# Side-chain swaps on a nanobody against a bacterial cupin

The target is a cupin type-2 domain-containing protein from the Terrabacteria group, possibly just one domain of it. The binder is a nanobody, numbered sequentially rather than by an antibody scheme.

Target: MHREELMSTPQSWAGIVRTPPGSASGWHHHGEYDSYIYGISGKTRLEFGPGGKESLEGEPGDVLYIPKGIVHRELALGSEEGAAFLVRVGKGEPVINVDGPDE

Starting nanobody: QVQLQESGGGLVQAGGSLRLSCAASGTISRGNAMGWYRQAPGKERELVAGIRGLGKIDYADSVKGRFTISRDNAKNTVYLQMNSLKPEDTAVYYCAVPVLGGFSSGGSADYWGQGTQVTVSS

A model of the two together, with the target as the first chain:
Amino acid sequence: MHREELMSTPQSWAGIVRTPPGSASGWHHHGEYDSYIYGISGKTRLEFGPGGKESLEGEPGDVLYIPKGIVHRELALGSEEGAAFLVRVGKGEPVINVDGPDE
Amino acid sequence: QVQLQESGGGLVQAGGSLRLSCAASGTISRGNAMGWYRQAPGKERELVAGIRGLGKIDYADSVKGRFTISRDNAKNTVYLQMNSLKPEDTAVYYCAVPVLGGFSSGGSADYWGQGTQVTVSS
């Protein structure tokens, strides 16, 4: 997963996230950042919730929102690179890796 | 704080129609995705139809062609027109504002209505 910064302020970051085909992130949350995601290309699955059992899929043109502190991971579906415009609003460490969601 | 109030449920003969309404009170601050889930006795809650903030609509395969979701943004109200009703459509129907701006497999929502019973007799 590659994150390219386009702009930032003391309270925000905005950039392009690119996900190689068939790749998955580790489990993480964004600390005190709220995240807004606009899909540019590819299909992505988010996994979240107790035990990681809940999921939803994002396609180009979809707008998704991940509240601060929500443990999740992303999976790139299909054979195409995923790309999204991402805005984070908040402060502190933007990516906090964890072993997984609680039960 | 958002409160959701469903209306329009009831008893109907198979082949009949019902129109559900869901009015939202308060401010919906995280997009304005709204939708309908249903839960039949002994079954898990399932998505029926949803409309996302930019107008994308999702339907369950079992209702495509029979149900139509629509929204009146001026009234903060979403509707579900249910035509050609079948006994298997019998369930409690819940209006929801879903988590994360999309309609998840587990059916998590930031806000739920109280539910309205739809019963389709054969």

The structures here are computed rather than measured, so every effect on binding is a prediction.

The nanobody leans mostly on CDR3. Its Val99, Leu100 and Ser104 cover a hydrophobic patch around target Phe48, while Ser105 and Ser108 hydrogen-bond to the strand carrying target Glu54 and Ser55. In CDR2, Arg52 and Lys56 meet acidic target residues, and Leu54 rests on target Val63. Arg30 of CDR1 lies against target Tyr65.

Each step is compared with the baseline, the best design so far. Swaps are always in the nanobody.

## Step 1: Ser104Thr

Ser104 touches target Phe48 and Leu56 and hydrogen-bonds to target Glu54. Does threonine raise, lower or preserve binding?

Result: It is predicted to lower it, and the baseline stays.

No reliable pose emerges. Threonine keeps the hydroxyl, so its extra methyl may be the trouble.

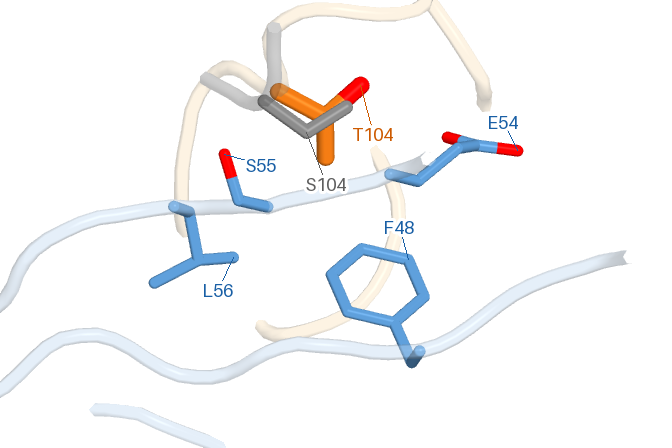
Ser104Thr beside target Phe48, Glu54 and Leu56, with the old side chain gray, the new one orange and the target's residues blue. These views use one predicted model apiece and draw its polar contacts as dashes; some don't hold up in repeat predictions, and the text doesn't count them.

## Step 2: Ser104Arg

Is arginine likely to hurt in the same spot, where serine bonds to target Glu54?

Result: Yes, predicted binding falls sharply.

The complex is too uncertain to read. Arginine could pair with glutamate, but probably suits the hydrophobic neighbors poorly.

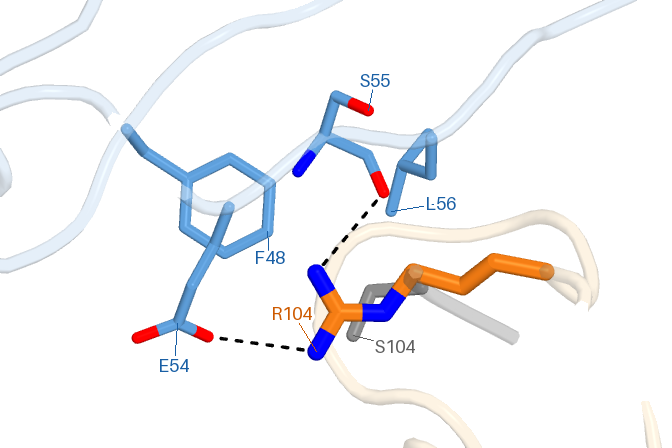
Ser104Arg with target Phe48, Glu54 and Leu56.

## Step 3: Ser104Lys

Any benefit from a slimmer cation where Ser104 meets target Phe48, Glu54 and Leu56?

Result: None. It is a large predicted liability.

Again the placement is uncertain. Length and charge both seem ill suited here.

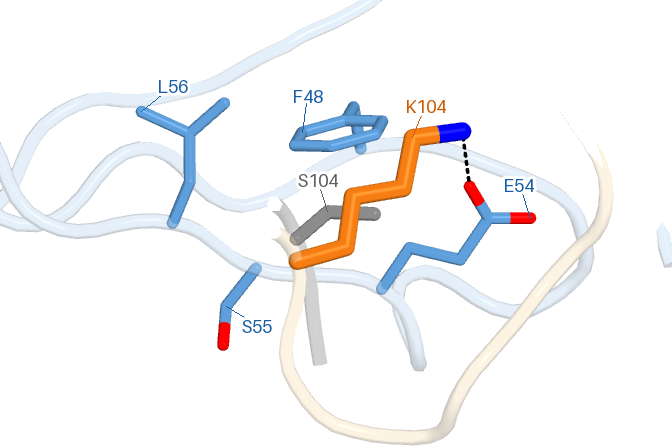
Ser104Lys with target Phe48, Glu54 and Leu56.

## Step 4: Gly101Asp and Ser108Thr

In CDR3, Gly101 grazes target Val63 and Leu64, while Ser108 hydrogen-bonds to target Glu54 through backbone and side chain. Is changing both bad news?

Result: Yes, binding is expected to weaken.

There is no dependable pose. Aspartate brings negative charge to an acidic face, and threonine may disturb the Glu54 bonds. Either could be responsible.

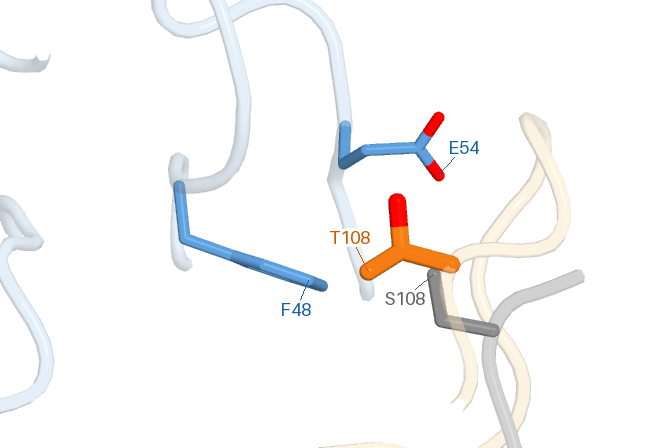
Ser108Thr near target Phe48 and Glu54.

## Step 5: Arg52Glu and Leu100Arg

Arg52 forms a salt bridge with target Asp62. Leu100 nestles among target Phe48, Leu56, Tyr65 and Pro67, its backbone bonded to that of Tyr65. Which way does this pair move binding?

Result: Far down, by prediction.

The nanobody finds no clear position. Both swaps are suspect, since one sets acid against acid and the other puts charge into a greasy patch.

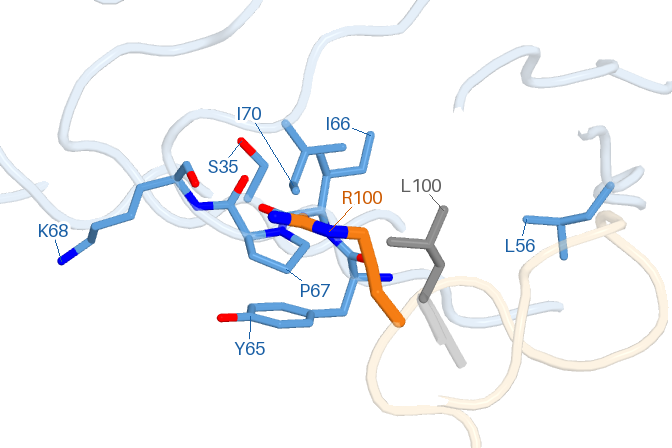
Leu100Arg overlaid on the earlier design's pose, near target Leu56, Tyr65 and Pro67.

## Step 6: Ser108Arg

Would trading Ser108, with its hydrogen bonds to target Glu54, for arginine hurt the interaction?

Result: Yes, it likely does.

The model gives no trustworthy arrangement. A short hydroxyl side chain may reach this glutamate better than a long cation.

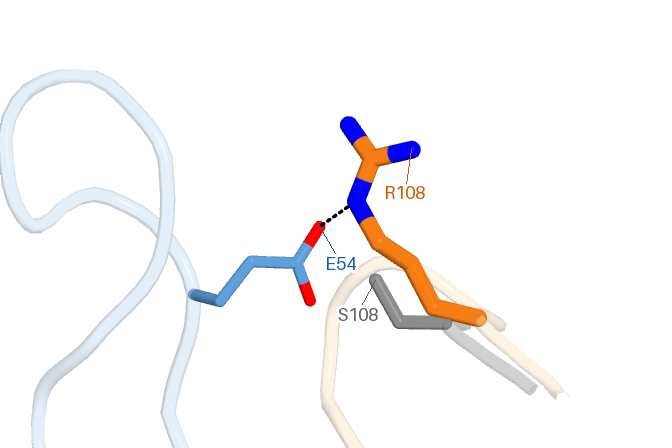
Ser108Arg beside target Glu54.

## Step 7: Lys56Tyr and Phe103Leu

Lys56 makes salt bridges with target Glu59 and Asp62, and Phe103 in CDR3 only brushes target Leu56. Is anything gained by these swaps?

Result: No, they are a predicted liability.

The binding mode is unresolved. Losing lysine's charge is a plausible cause, though Phe103Leu may contribute.

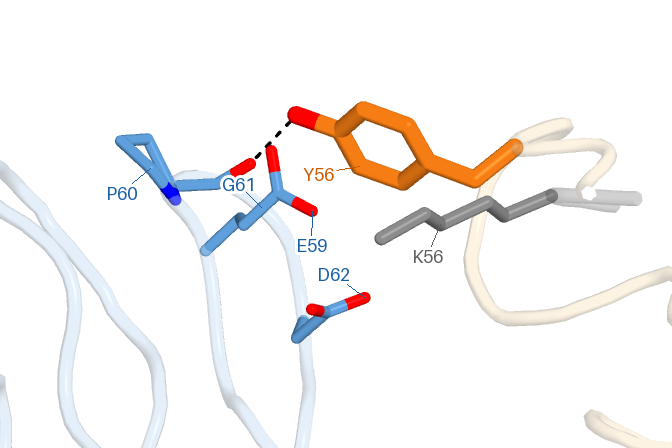
Lys56Tyr near target Glu59, Gly61 and Asp62.

## Step 8: Gly101Asn

Gly101 makes only glancing contact with target Val63 and Leu64. Is asparagine bad news here?

Result: No, it is predicted good news, and this becomes the baseline.

Asn101 hydrogen-bonds to the backbone of target Val63, though nanobody Leu54 loses its contact with that residue. A neutral amide can donate a hydrogen bond, as the aspartate of step 4 ordinarily cannot, which may explain the gain.

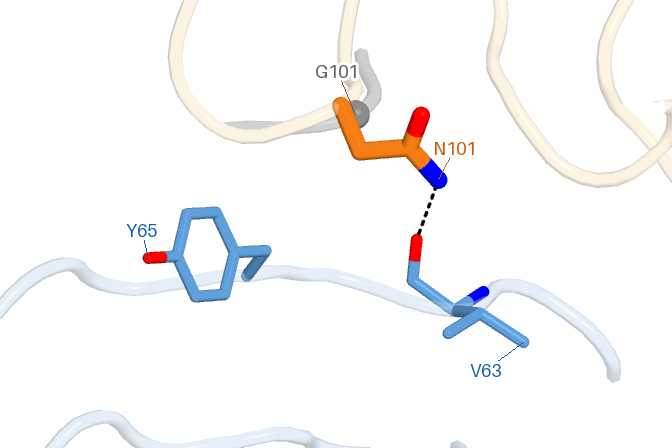
Gly101Asn with target Val63 and Tyr65.

## Step 9: Ser104Thr with Asn101 in place

Ser104 still touches target Phe48 and Leu56 and bonds to target Glu54. Does threonine raise, lower or preserve binding on this baseline?

Result: It lowers predicted binding.

Thr104 keeps the hydrophobic contacts but loses the Glu54 bond. Its branch may turn the hydroxyl away.

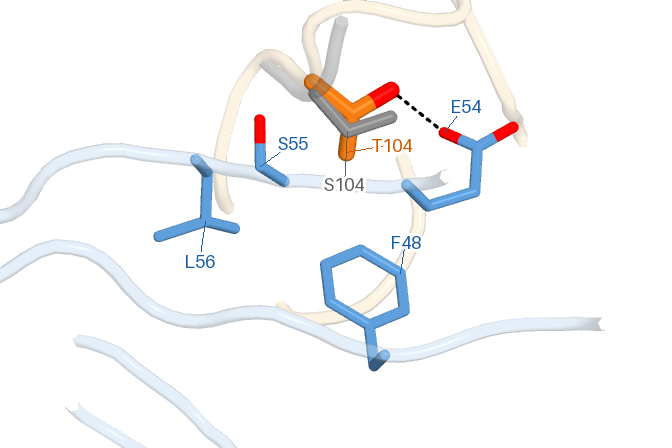
Ser104Thr among target Phe48, Glu54 and Leu56.

## Step 10: Val99Ile

Val99 rests against target Phe48. Is a slightly longer side chain likely to hurt?

Result: Yes, modeled binding is weaker.

Ile99 meets target Pro67 instead, and nanobody Ser104 leaves target Leu56. The added carbon seems to shift the loop rather than fill a gap.

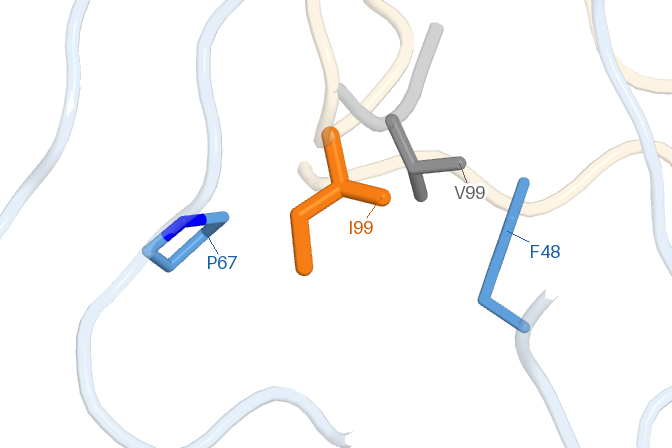
Val99Ile with target Phe48 and Pro67.

## Step 11: Ser104Ile and Gly107Asn

Ser104 lies against target Phe48 and Leu56 and bonds to target Glu54, which Gly107 in CDR3 just skims. Any benefit from enlarging both?

Result: None, and the predicted loss is large.

No convincing pose appears. The result fits a cramped position 104, but losing glycine's flexibility could matter too.

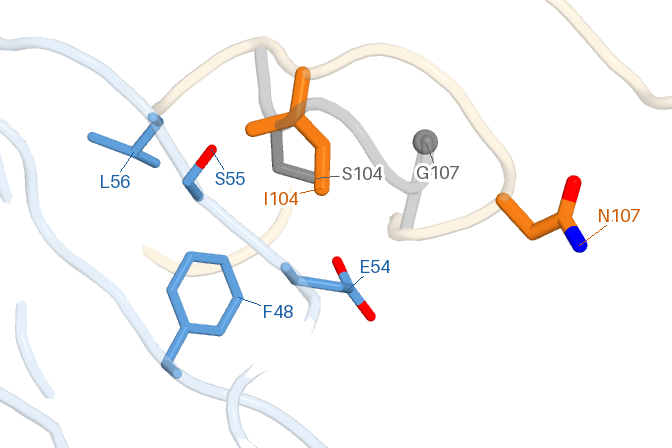
Ser104Ile and Gly107Asn overlaid on the earlier design's pose, near target Phe48, Glu54 and Leu56.

## Step 12: Lys56Arg and Leu100Val

Lys56 pairs with target Glu59 and Asp62, and Leu100 contacts target Phe48, Leu56, Tyr65 and Pro67. Are these conservative swaps bad news?

Result: Yes, very bad for predicted binding.

Arg56 keeps the salt bridges. Val100 keeps its backbone bond and picks up target Leu46, but no longer packs against Tyr65 or Pro67. Nanobody Val99 and Ser104 also lose hydrophobic contacts. Valine may be too short for the patch, though its effect is not isolated.

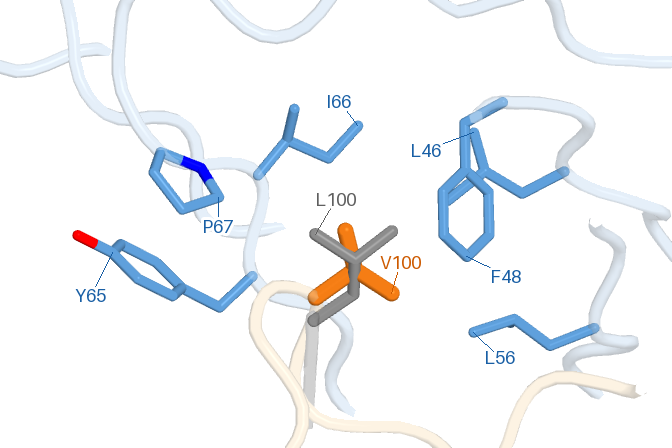
Leu100Val among target Leu46, Phe48, Leu56, Tyr65 and Pro67.

## Step 13: Gly102Leu and Ser105Pro

In CDR3, Gly102 hardly reaches target Leu56, while Ser105 hydrogen-bonds to target Ser55, including backbone to backbone. What does this pair do to binding?

Result: It is predicted to lower it.

Leu102 settles against target Leu56, Asp62 and Leu64, but Pro105 makes no lasting contact. Nanobody Ser104 lets go of target Phe48 and Glu54, and nanobody Lys56 of target Asp62. The new packing apparently cannot cover these losses.

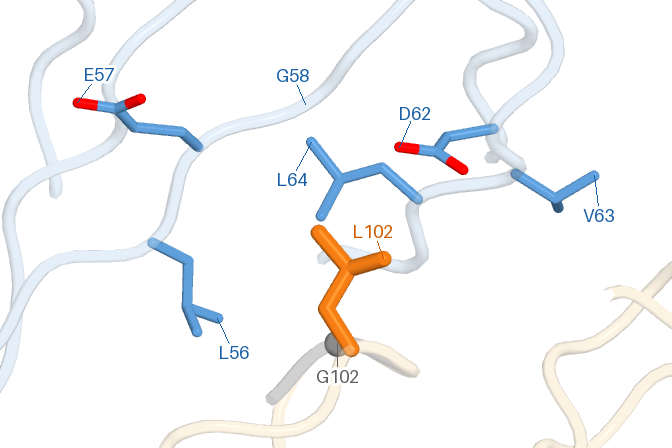
Gly102Leu with target Leu56, Asp62 and Leu64.

## Step 14: Gly102Gln and Ser105Thr

Gly102 again starts at the edge of target Leu56, with Ser105 bonded to target Ser55. Is this combination likely to hurt?

Result: No, it should help, and it becomes the baseline.

Gln102 lies along target Leu56 and Leu64 and hydrogen-bonds to target Asp62 and the Glu57 backbone. Thr105 retains the bonds to target Ser55's backbone. Glutamine offers both a hydrocarbon stem and a polar tip, although the swaps share the credit here.

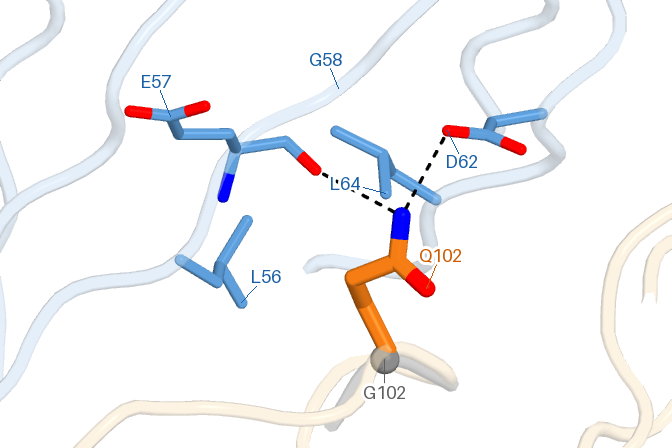
Gly102Gln with target Leu56, Glu57, Asp62 and Leu64.

## Step 15: Gln102Leu

Gln102 touches target Leu56 and Leu64 and bonds to target Glu57 and Asp62. Any benefit from a purely hydrophobic replacement?

Result: None. Predicted binding drops steeply.

Leu102 keeps the packing but makes no hydrogen bonds, leaving hydrocarbon against Asp62. This single swap suggests that glutamine's amide matters greatly.

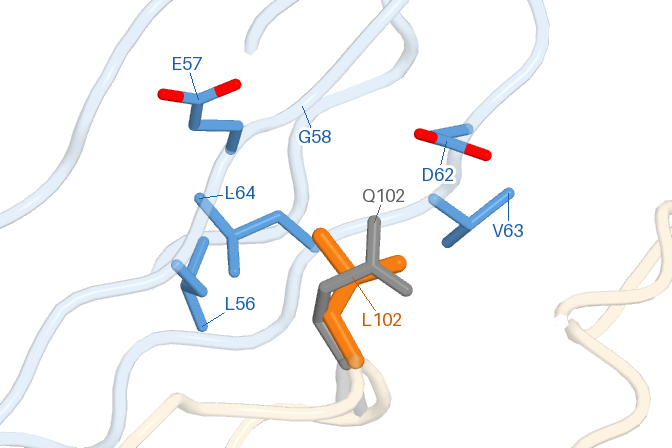
Gln102Leu with target Leu56, Glu57, Asp62 and Leu64.

## Step 16: Arg52Asn

Arg52 now forms salt bridges with target Glu59 and Asp62. Is asparagine bad news?

Result: Yes, it brings a large predicted loss.

Asn52 bonds to the backbone of target Gly61 instead, and nanobody Gln102 and Ser104 shed contacts. As with glutamate in step 5, the acidic patch probably misses a long, positive partner.

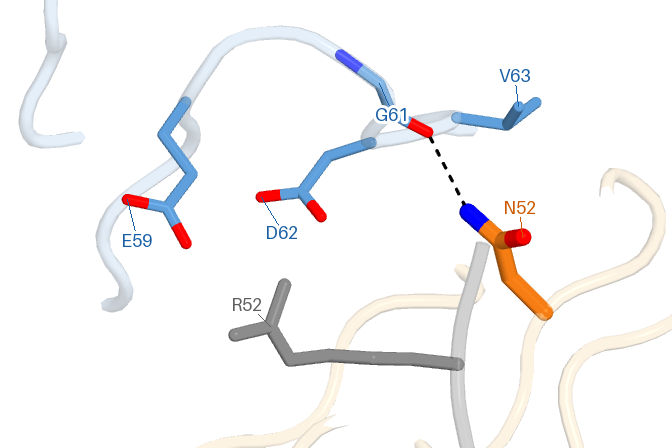
Arg52Asn near target Glu59, Gly61 and Asp62.

## Step 17: Thr105Pro

Thr105 hydrogen-bonds to the backbone of target Ser55. Does proline raise, lower or preserve binding?

Result: It lowers it greatly in the prediction.

Pro105 loses hold of the target, and neighboring Ser104 parts from target Phe48 and Glu54, as in step 13. Proline has neither a backbone NH nor a hydroxyl, which likely prevents pairing with this strand.

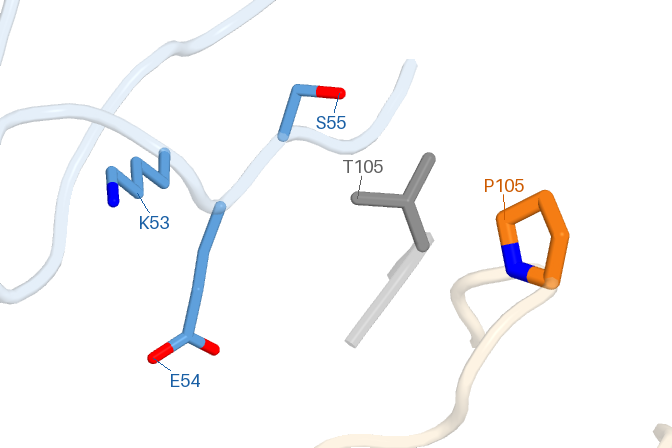
Thr105Pro beside target Lys53, Glu54 and Ser55.

## Step 18: Gly31Leu and Ala109Tyr

Neither Gly31 in CDR1 nor Ala109 in CDR3 has a stable target contact. Is adding bulk at both likely to hurt?

Result: No, it should help, and both swaps join the baseline.

Tyr109 lies against target Phe48, Gly49 and Ile70, while Leu31 stays out of contact. Nanobody Leu100 regains target Pro67, although Val99 leaves target Phe48 and Ser104 leaves target Glu54. The ring plausibly extends the hydrophobic interface, but neither swap is tested alone.

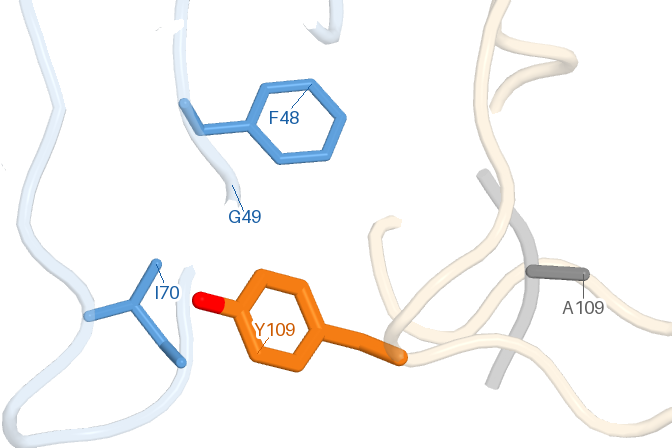
Ala109Tyr with target Phe48, Gly49 and Ile70, the old binder overlaid on the new pose.

## The best design

The best design carries Gly31Leu, Gly101Asn, Gly102Gln, Ser105Thr and Ala109Tyr. It is predicted to bind far better than the start, with a confidently modeled interface.

Final nanobody: QVQLQESGGGLVQAGGSLRLSCAASGTISRLNAMGWYRQAPGKERELVAGIRGLGKIDYADSVKGRFTISRDNAKNTVYLQMNSLKPEDTAVYYCAVPVLNQFSTGGSYDYWGQGTQVTVSS

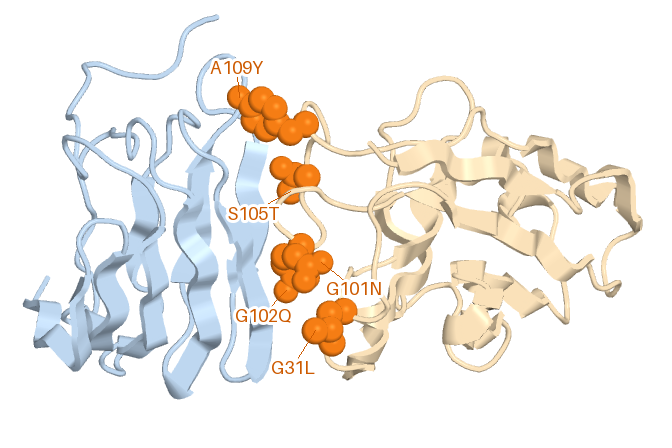
The final complex, with the target pale blue, the nanobody pale orange and the changed side chains as orange spheres.

## What this target wants

The predictions favor hydrophobic cover for target Phe48, Leu56, Tyr65 and Pro67, centered on nanobody Leu100 with Val99 alongside. Tyrosine at nanobody position 109 appears to extend that cover to target Ile70.

Around this core, they favor neutral hydrogen-bonding side chains in CDR3. Asn101 reaches the target Val63 backbone, and Gln102 reaches target Glu57 and Asp62. Serine or threonine at 105 pairs with target Ser55, and Ser108 holds target Glu54. In CDR2 they favor positive charge facing target Glu59 and Asp62, most clearly at Arg52 and probably at Lys56.

In the nanobody, the predictions argue against enlarging Ser104, and against isoleucine at 99, leucine at 102, proline at 105, arginine at 108 and loss of charge at 52. Replacing Leu100 also looks costly, though that evidence comes only from paired swaps.